Designing a minibinder for a winged helix-turn-helix regulator

The chemical problem at this site is a mixed surface: leucines, valines and aromatic rings lie beside charged and polar side chains, mostly on helices. A binder has to cover oily patches without stranding polar groups away from water. The target is a winged helix-turn-helix transcriptional regulator from Pseudomonadota, possibly a single domain of it.

Target sequence: MADVYQALSSSVRRDILALLKMQDLSAGDIAEQLDVGRSTLSGHLNVLKSADLVATQRQGTTIMYSLKTSVVEDVLNQLYSLFAKDTKE

Starting minibinder, 76 residues: DDDEEEDFFDEDDEDALARLRALLRLVRRLARRLRRNMNADGAADEAIQILDFLFDMGRFIYRKRLREIRERKRAR

Predicted starting complex, target first:
Amino acid sequence: MADVYQALSSSVRRDILALLKMQDLSAGDIAEQLDVGRSTLSGHLNVLKSADLVATQRQGTTIMYSLKTSVVEDVLNQLYSLFAKDTKE
Amino acid sequence: DDDEEEDFFDEDDEDALARLRALLRLVRRLARRLRRNMNADGAADEAIQILDFLFDMGRFIYRKRLREIRERKRAR
């Protein structure tokens, strides 16, 4: 769960997720739309995958990335619980 | 199936939508509070950007869930 907040701390990674909100994309598609080098993008995608914010599916020789929303719901629930406790102190 | 709930997914769906609305209200309130109480320090700015992103994503989840509920209702 701490990995999710770290994953969201980068504006590039937030932009990746915003693209995936609209449709599933390959790494090449994402690199083209964000004007980011392929090796740098690979690092960002690994961080997102490790945080479970994206899912991957192999389609032939291409890996398609898709947005996972369940983790965002978990983060929202966690924030609600934490702030309820913090407001009491 | 015998475990299929007929016509009452609306009650559970309403609870899920209400919970999500409450979470979105909280996130917006927290972002506003952080913006008021923290000057433009780097750490506060990043937290606000993350909260704004979570709010936007939560709205997307809410709209998707609502669409799915409407499709289920139409099919029934």
């Amino acid at each position: 769960m701490a990995d999710v907040y770290q994953a969201l701390s980068s504006s590039v990674r937030r932009d990746i997720l915003a693209l995936l909100k609209m449709q599933d994309l390959s790494a090449g598609d994402i690199a083209e739309q964000l004007d980011v080098g392929r090796s740098t993008l690979s690092g960002h995608l690994n961080v997102l995958k490790s945080a479970d914010l994206v899912a991957t599916q192999r389609q032939g020789t291409t890996i398609m990335y898709s947005l996972k929303t369940s983790v965002v719901e978990d983060v929202l629930n966690q924030l609600y619980s934490l702030f309820a406790k913090d407001t009491k102190e | 199936d015998d475990d299929e709930e007929e016509d009452f997914f609306d009650e559970d769906d309403e609870d899920a939508l209400a919970r999500l609305r409450a979470l979105l209200r909280l996130v917006r309130r927290l972002a506003r509070r952080l913006r008021r109480n923290m000057n433009a320090d780097g750490a506060a700015d990043e937290a606000i950007q993350i909260l704004d992103f979570l709010f936007d994503m939560g709205r997307f989840i809410y709209r998707k869930r609502l669409r799915e509920i409407r499709e289920r209702k139409r099919a029934r």

All structures and effects here are computed predictions rather than measurements, and real binding may differ.

The binder meets the target with its second and third helices. Each mutant is compared with the parent sequence, the best design up to that point. Target residues are always labelled as such, and all others belong to the binder.

1. Q: Does Phe60 to Glu, in helix 3, make this a better binder? A: No, it is predicted to be a worse one. Both side chains rest against target Lys21, but the salt bridge between Asp56 and that lysine disappears. An acid beside a lysine looks attractive, yet a ring may suit the lysine's hydrocarbon stem better. Phe60 stays.

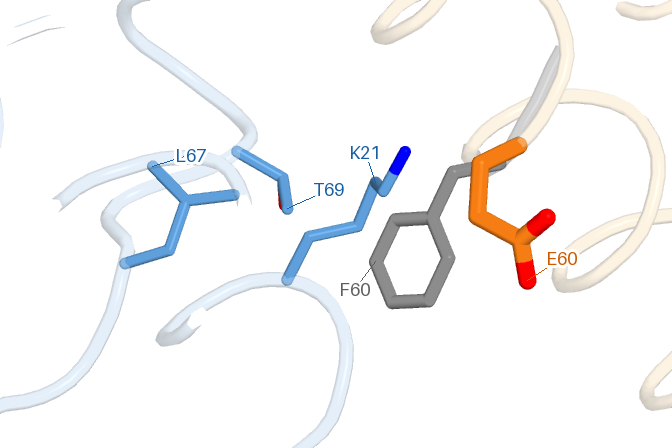
Phe60 to Glu, with the old side chain gray, the new one orange, and target Lys21, Leu67 and Thr69 blue. Throughout, dashed lines are the polar contacts of just the one model drawn; the text counts only contacts that most of the models share.

2. Q: In which direction does Ile61 to Val, in helix 3, push binding? A: Nowhere; predicted binding stays about level. Valine, shorter by a carbon, still touches target Thr69 and Val72 but no longer reaches target Glu73. Meanwhile Leu20 meets that glutamate and Phe60 meets target Thr69, which may compensate. The parent sequence is kept.

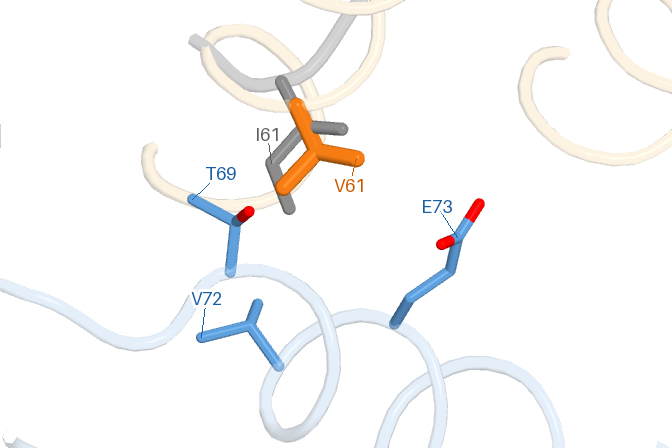
Ile61 to Val beside target Thr69, Val72 and Glu73.

3. Q: Does Glu46 to Leu, in helix 3, leave binding unchanged? A: Yes, essentially unchanged in the prediction. Leucine still lies against target Ser9 but cannot form glutamate's hydrogen bond to it, and Ile50 loses touch with the same serine. That bond seems to be worth little, perhaps because water can replace it. Glu46 stays.

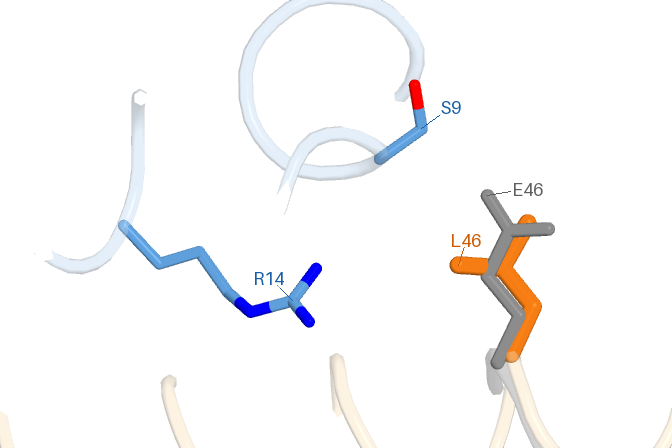
Glu46 to Leu near target Ser9 and Arg14.

4. Q: Is the joint effect of Leu20 to Phe in helix 2 and Asp56 to Glu in helix 3 enhancing, neutral or detrimental? A: Neutral for computed affinity. Leu20 only grazes target Leu76, whereas phenylalanine settles against target Glu73. Glu56 gives up aspartate's salt bridge to target Lys21 and finds no lasting partner. The changes may cancel, or both may be minor. Neither is kept.

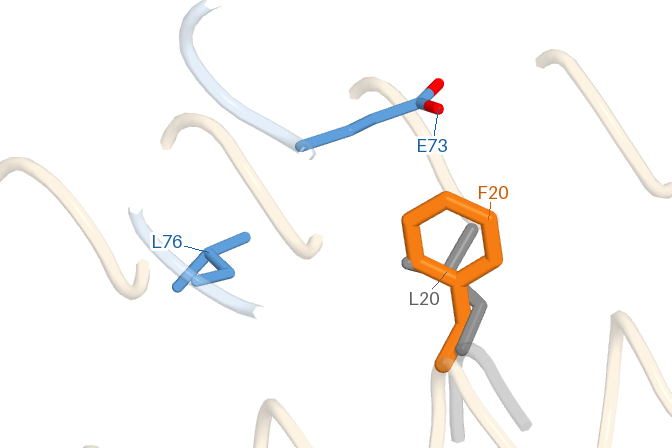
Leu20 to Phe with target Glu73 and Leu76.

5. Q: Does Leu20 to Phe alone bring about stronger binding than that of the parent sequence? A: No; modelled binding roughly matches it. This time the ring turns leucine's glancing contact with target Leu76 into a fuller one, to no evident advantage. By comparison with the previous mutant, the Asp56 salt bridge also appears dispensable. Leu20 stays.

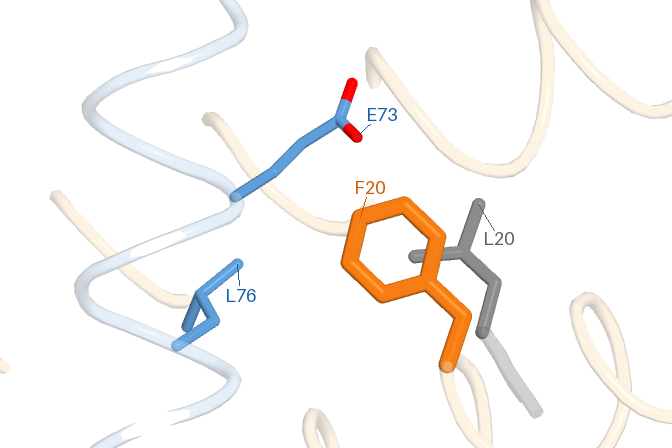
Leu20 to Phe near target Glu73 and Leu76.

6. Q: Is there any binding benefit from Leu23 to Asn, in helix 2? A: Yes, a large predicted benefit. Leucine lies against target Leu76, Asn77 and Tyr80. Asparagine keeps the contact with target Leu76, leaves the tyrosine, and forms a hydrogen bond with target Asn77. Its amide probably satisfies a polar group that leucine could only cover. This mutant becomes the parent sequence.

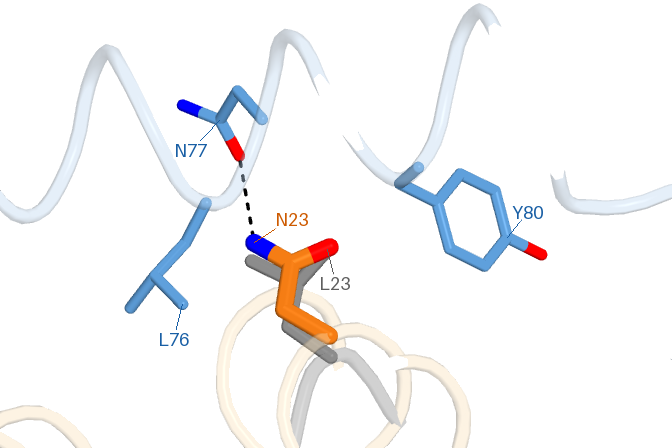
Leu23 to Asn among target Leu76, Asn77 and Tyr80.

7. Q: Do Ala22 to Arg and Arg29 to Trp, both in helix 2, make this a better binder? A: Yes, they are predicted to. Arg22 touches target Tyr80, as alanine does. Trp29 keeps arginine's contact with target Thr87 and extends to target Asp86, while Met57 gains target Leu17. Larger side chains may cover more surface, but neither mutation can be credited separately. Both join Asn23 in the parent sequence.

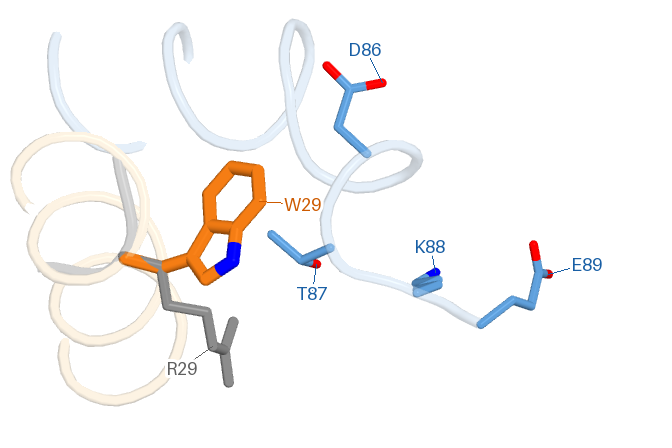
Arg29 to Trp beside target Asp86, Thr87, Lys88 and Glu89.

8. Q: In which direction do Leu26 to Phe in helix 2 and Phe60 to Ala in helix 3 push binding? A: Downward, in the prediction. Phe26 keeps leucine's contacts with target Leu79, Tyr80 and Phe83 and adds target Ala84, and Val27 reaches target Leu76. However, Ala60 scarcely reaches target Lys21, Trp29 loses target Asp86, Leu30 loses target Phe83, and Met57 loses target Val72. Crowding at 26, the missing ring at 60, or both could be responsible. Neither mutation is kept.

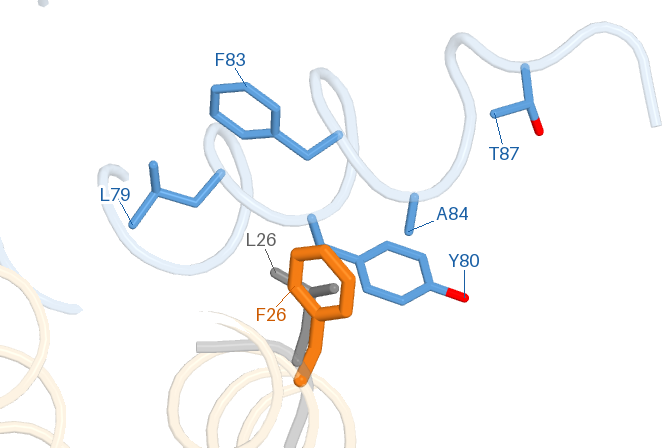
Leu26 to Phe with target Leu79, Tyr80, Phe83 and Ala84.

9. Q: Does Leu30 to Arg, in helix 2, leave binding unchanged? A: No, predicted binding goes down sharply. Arginine retains the contact with target Phe83 and even adds a salt bridge to target Asp86, but Trp29 parts from that aspartate and Leu26 from target Leu79. The new charge pair apparently cannot repay the disturbed packing around it. Leu30 stays.

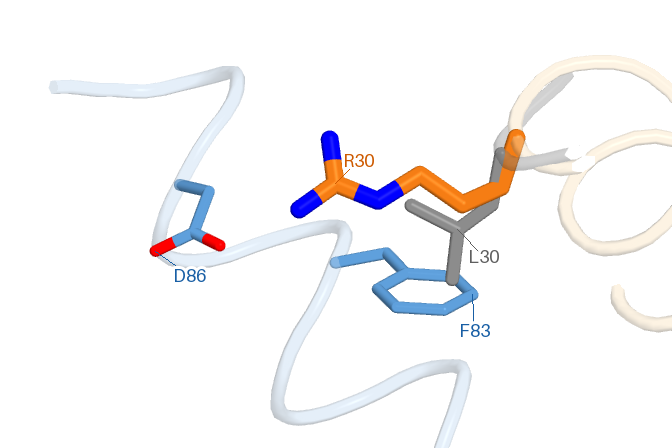
Leu30 to Arg beside target Phe83 and Asp86.

10. Q: Are Leu17 to Ala in helix 2 and Met57 to Leu in helix 3 together enhancing, neutral or detrimental? A: Neutral for modelled affinity. Binder position 17 has no consistent target contact with either side chain. Leu57 holds on to target Lys21 and Val72 but lacks methionine's reach to target Leu17 and Leu67, so a shorter hydrophobic residue seems adequate. The parent sequence is unchanged.

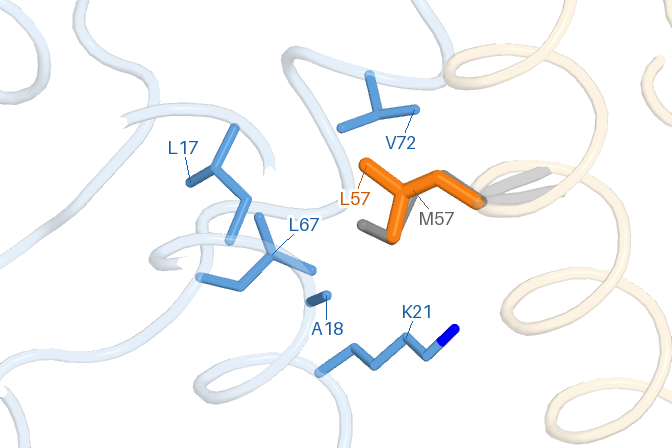
Met57 to Leu among target Leu17, Lys21, Leu67 and Val72.

11. Q: Do Gln49 to Ala and Phe53 to Asn, both in helix 3, bring about stronger binding? A: No; expected binding is about that of the parent sequence. Gln49's hydrogen bond to target Arg14 goes, as do Phe53's contacts with target Leu8 and Leu17. Asn53 still touches target Arg14 and hydrogen-bonds to its backbone, and Glu46 gains a salt bridge to that arginine. Polar gains may offset the lost packing. Neither mutation is kept.

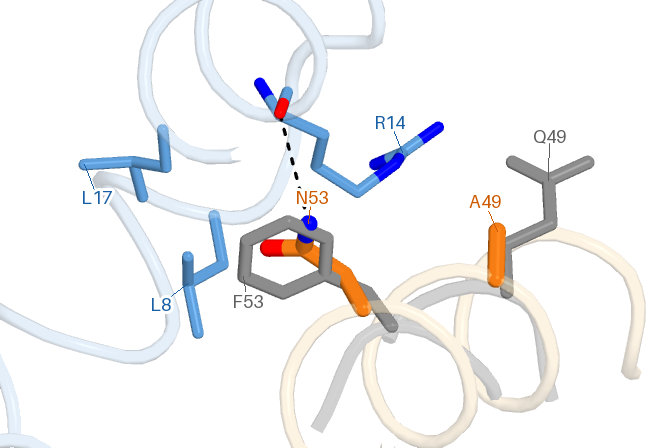
Phe53 to Asn and Gln49 to Ala near target Leu8, Arg14 and Leu17.

12. Q: Is there any binding benefit from Leu26 to Tyr in helix 2 with Phe53 to Ile in helix 3? A: None; the pair is a large predicted liability. Ile53 keeps the ring's partners, target Leu8, Arg14 and Leu17. Tyr26 trades target Leu79 for target Ala84, while Trp29 loses target Asp86 and Thr87 and Leu30 loses target Phe83. Added contact between Gln49 and target Arg14 and an Asp56 salt bridge to target Lys21 do not rescue it. The resemblance to mutant 8 suggests that a ring at 26 displaces its neighbours, though neither mutant isolates this. Both mutations are dropped.

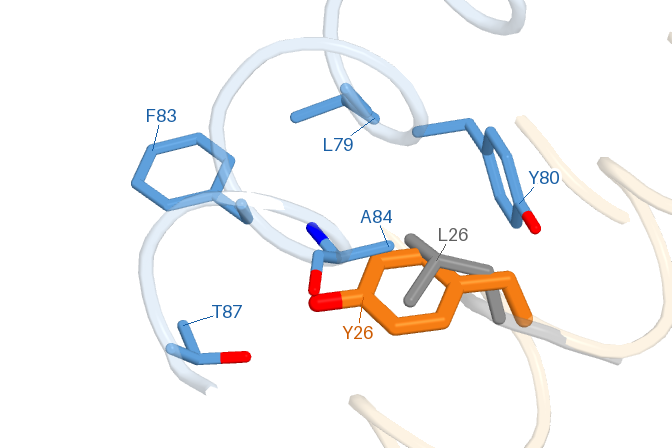
Leu26 to Tyr with target Leu79, Tyr80, Phe83 and Ala84.

13. Q: Does Gln49 to Ala alone make this a better binder? A: No, it is predicted to be little different. Alanine only brushes target Arg14, so glutamine's hydrogen bond is lost with nothing in its place. That bond appears dispensable, which suggests that Asn53 in mutant 11 is roughly neutral too. Gln49 stays.

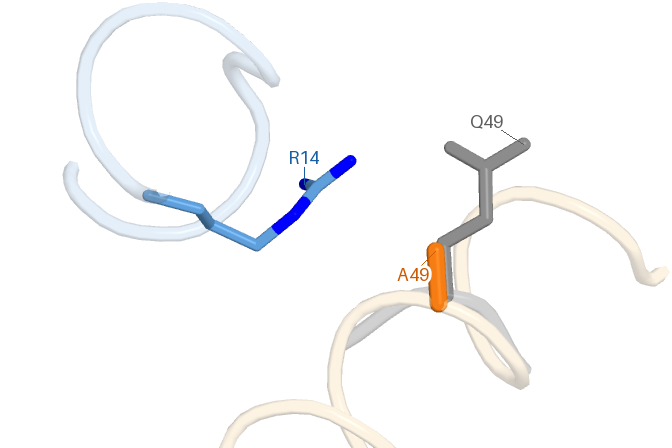
Gln49 to Ala beside target Arg14.

14. Q: In which direction does Met57 to Lys, in helix 3, push binding? A: Steeply downward, as computed. Methionine nestles among target Leu17, Lys21, Leu67 and Val72. With lysine, the binder cannot be placed reliably, so there are no new contacts to interpret. A likely cause is the cost of burying a positive charge in an oily patch beside another lysine. Met57 stays.

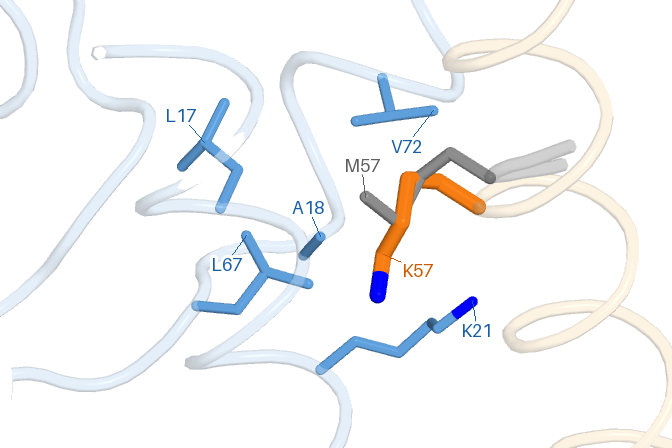
Met57 to Lys among target Leu17, Lys21, Leu67 and Val72.

15. Q: Does Phe60 to Gln, in helix 3, leave binding unchanged? A: No, predicted binding goes down. Glutamine still touches target Lys21, but Met57 slips away from target Leu17. Since neutral glutamine and charged glutamate both fare worse, the loss of the large hydrophobic ring is a likelier explanation than charge. Phe60 stays.

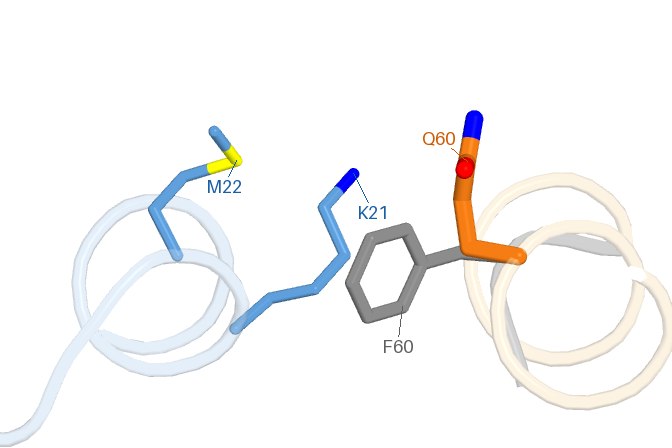
Phe60 to Gln near target Lys21 and Met22.

16. Q: Is Asp10 to Ser in a loop, combined with Leu30 to Arg in helix 2, enhancing, neutral or detrimental? A: Strongly detrimental to predicted affinity. Position 10 has no stable target contact before or after. Arg30 still touches target Phe83, here without a salt bridge, and Asn23 gains a hydrogen bond to the backbone of target Leu76. As in mutant 9, Leu26 loses target Leu79 and Trp29 loses target Asp86, so arginine is the probable cause. Neither mutation is kept.

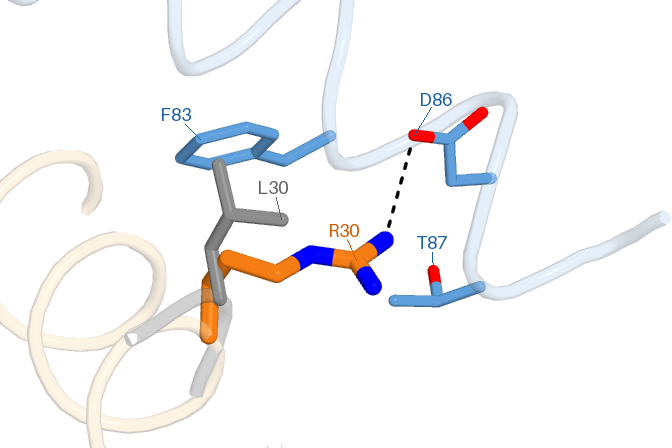
Leu30 to Arg with target Phe83, Asp86 and Thr87.

17. Q: Do Arg19 to Pro in helix 2 and Leu54 to Ala in helix 3 bring about stronger binding? A: No, modelled binding weakens greatly. Position 19 leaves target Asn77 and merely skims target Glu73. Position 54 leaves target Leu8 and Val75, hardly reaching target Leu76 and Leu79 instead. The binder shifts, bringing Val27 to target Leu76 and Ile50 to target Tyr5, but separating Arg22 from target Tyr80 and Leu26 from target Leu79 and breaking Asn23's hydrogen bond. Proline may distort its helix and alanine may leave a cavity, but their effects cannot be separated. Neither is kept.

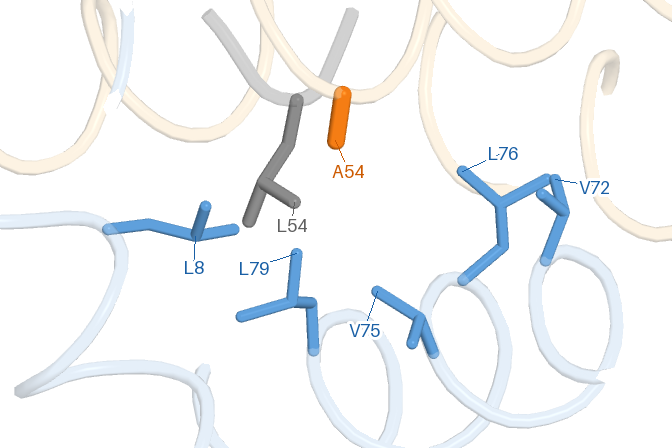
Leu54 to Ala among target Leu8, Val75, Leu76 and Leu79.

The best design overall is mutant 7, which carries Ala22 to Arg, Leu23 to Asn and Arg29 to Trp. Its interface is modelled with confidence, and it is predicted to bind far better than the starting design.

Final sequence: DDDEEEDFFDEDDEDALARLRRNLRLVRWLARRLRRNMNADGAADEAIQILDFLFDMGRFIYRKRLREIRERKRAR

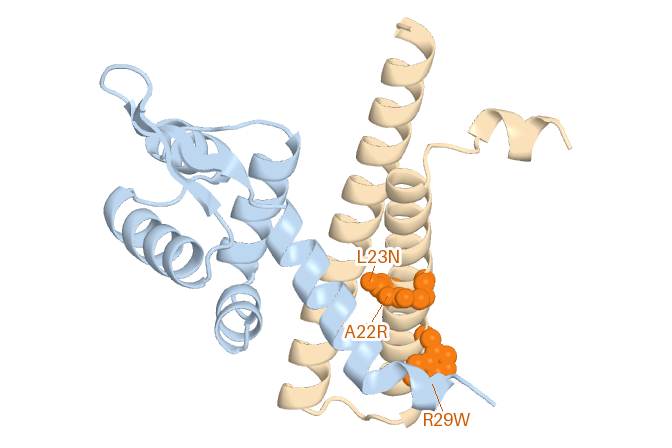
The final complex, with the target pale blue, the binder pale orange, and side chains that differ from the start as orange spheres.

On helix 2, the predictions favor a small hydrogen-bonding side chain at 23, where asparagine pairs with target Asn77. They also favor Arg22 and Trp29, taken together, against target Tyr80, Asp86 and Thr87. Leucines at 26 and 30 suit the hydrophobic patch around target Leu79 and Phe83.

On helix 3, they favor a hydrophobic residue at 57, methionine or apparently leucine, and phenylalanine at 60 against target Lys21. Leu54 is probably worth keeping against target Leu8 and Val75. Positions 46, 49, 53, 56 and 61, like 20 on helix 2, each tolerate some change.

The predictions argue against arginine at 30, lysine at 57 and polar replacements at 60. With less certainty, because these mutations come paired with others, they also disfavor aromatic rings at 26, proline at 19 and alanine at 54. A new polar contact looks most useful here when it leaves the neighbouring residues' hydrophobic packing intact.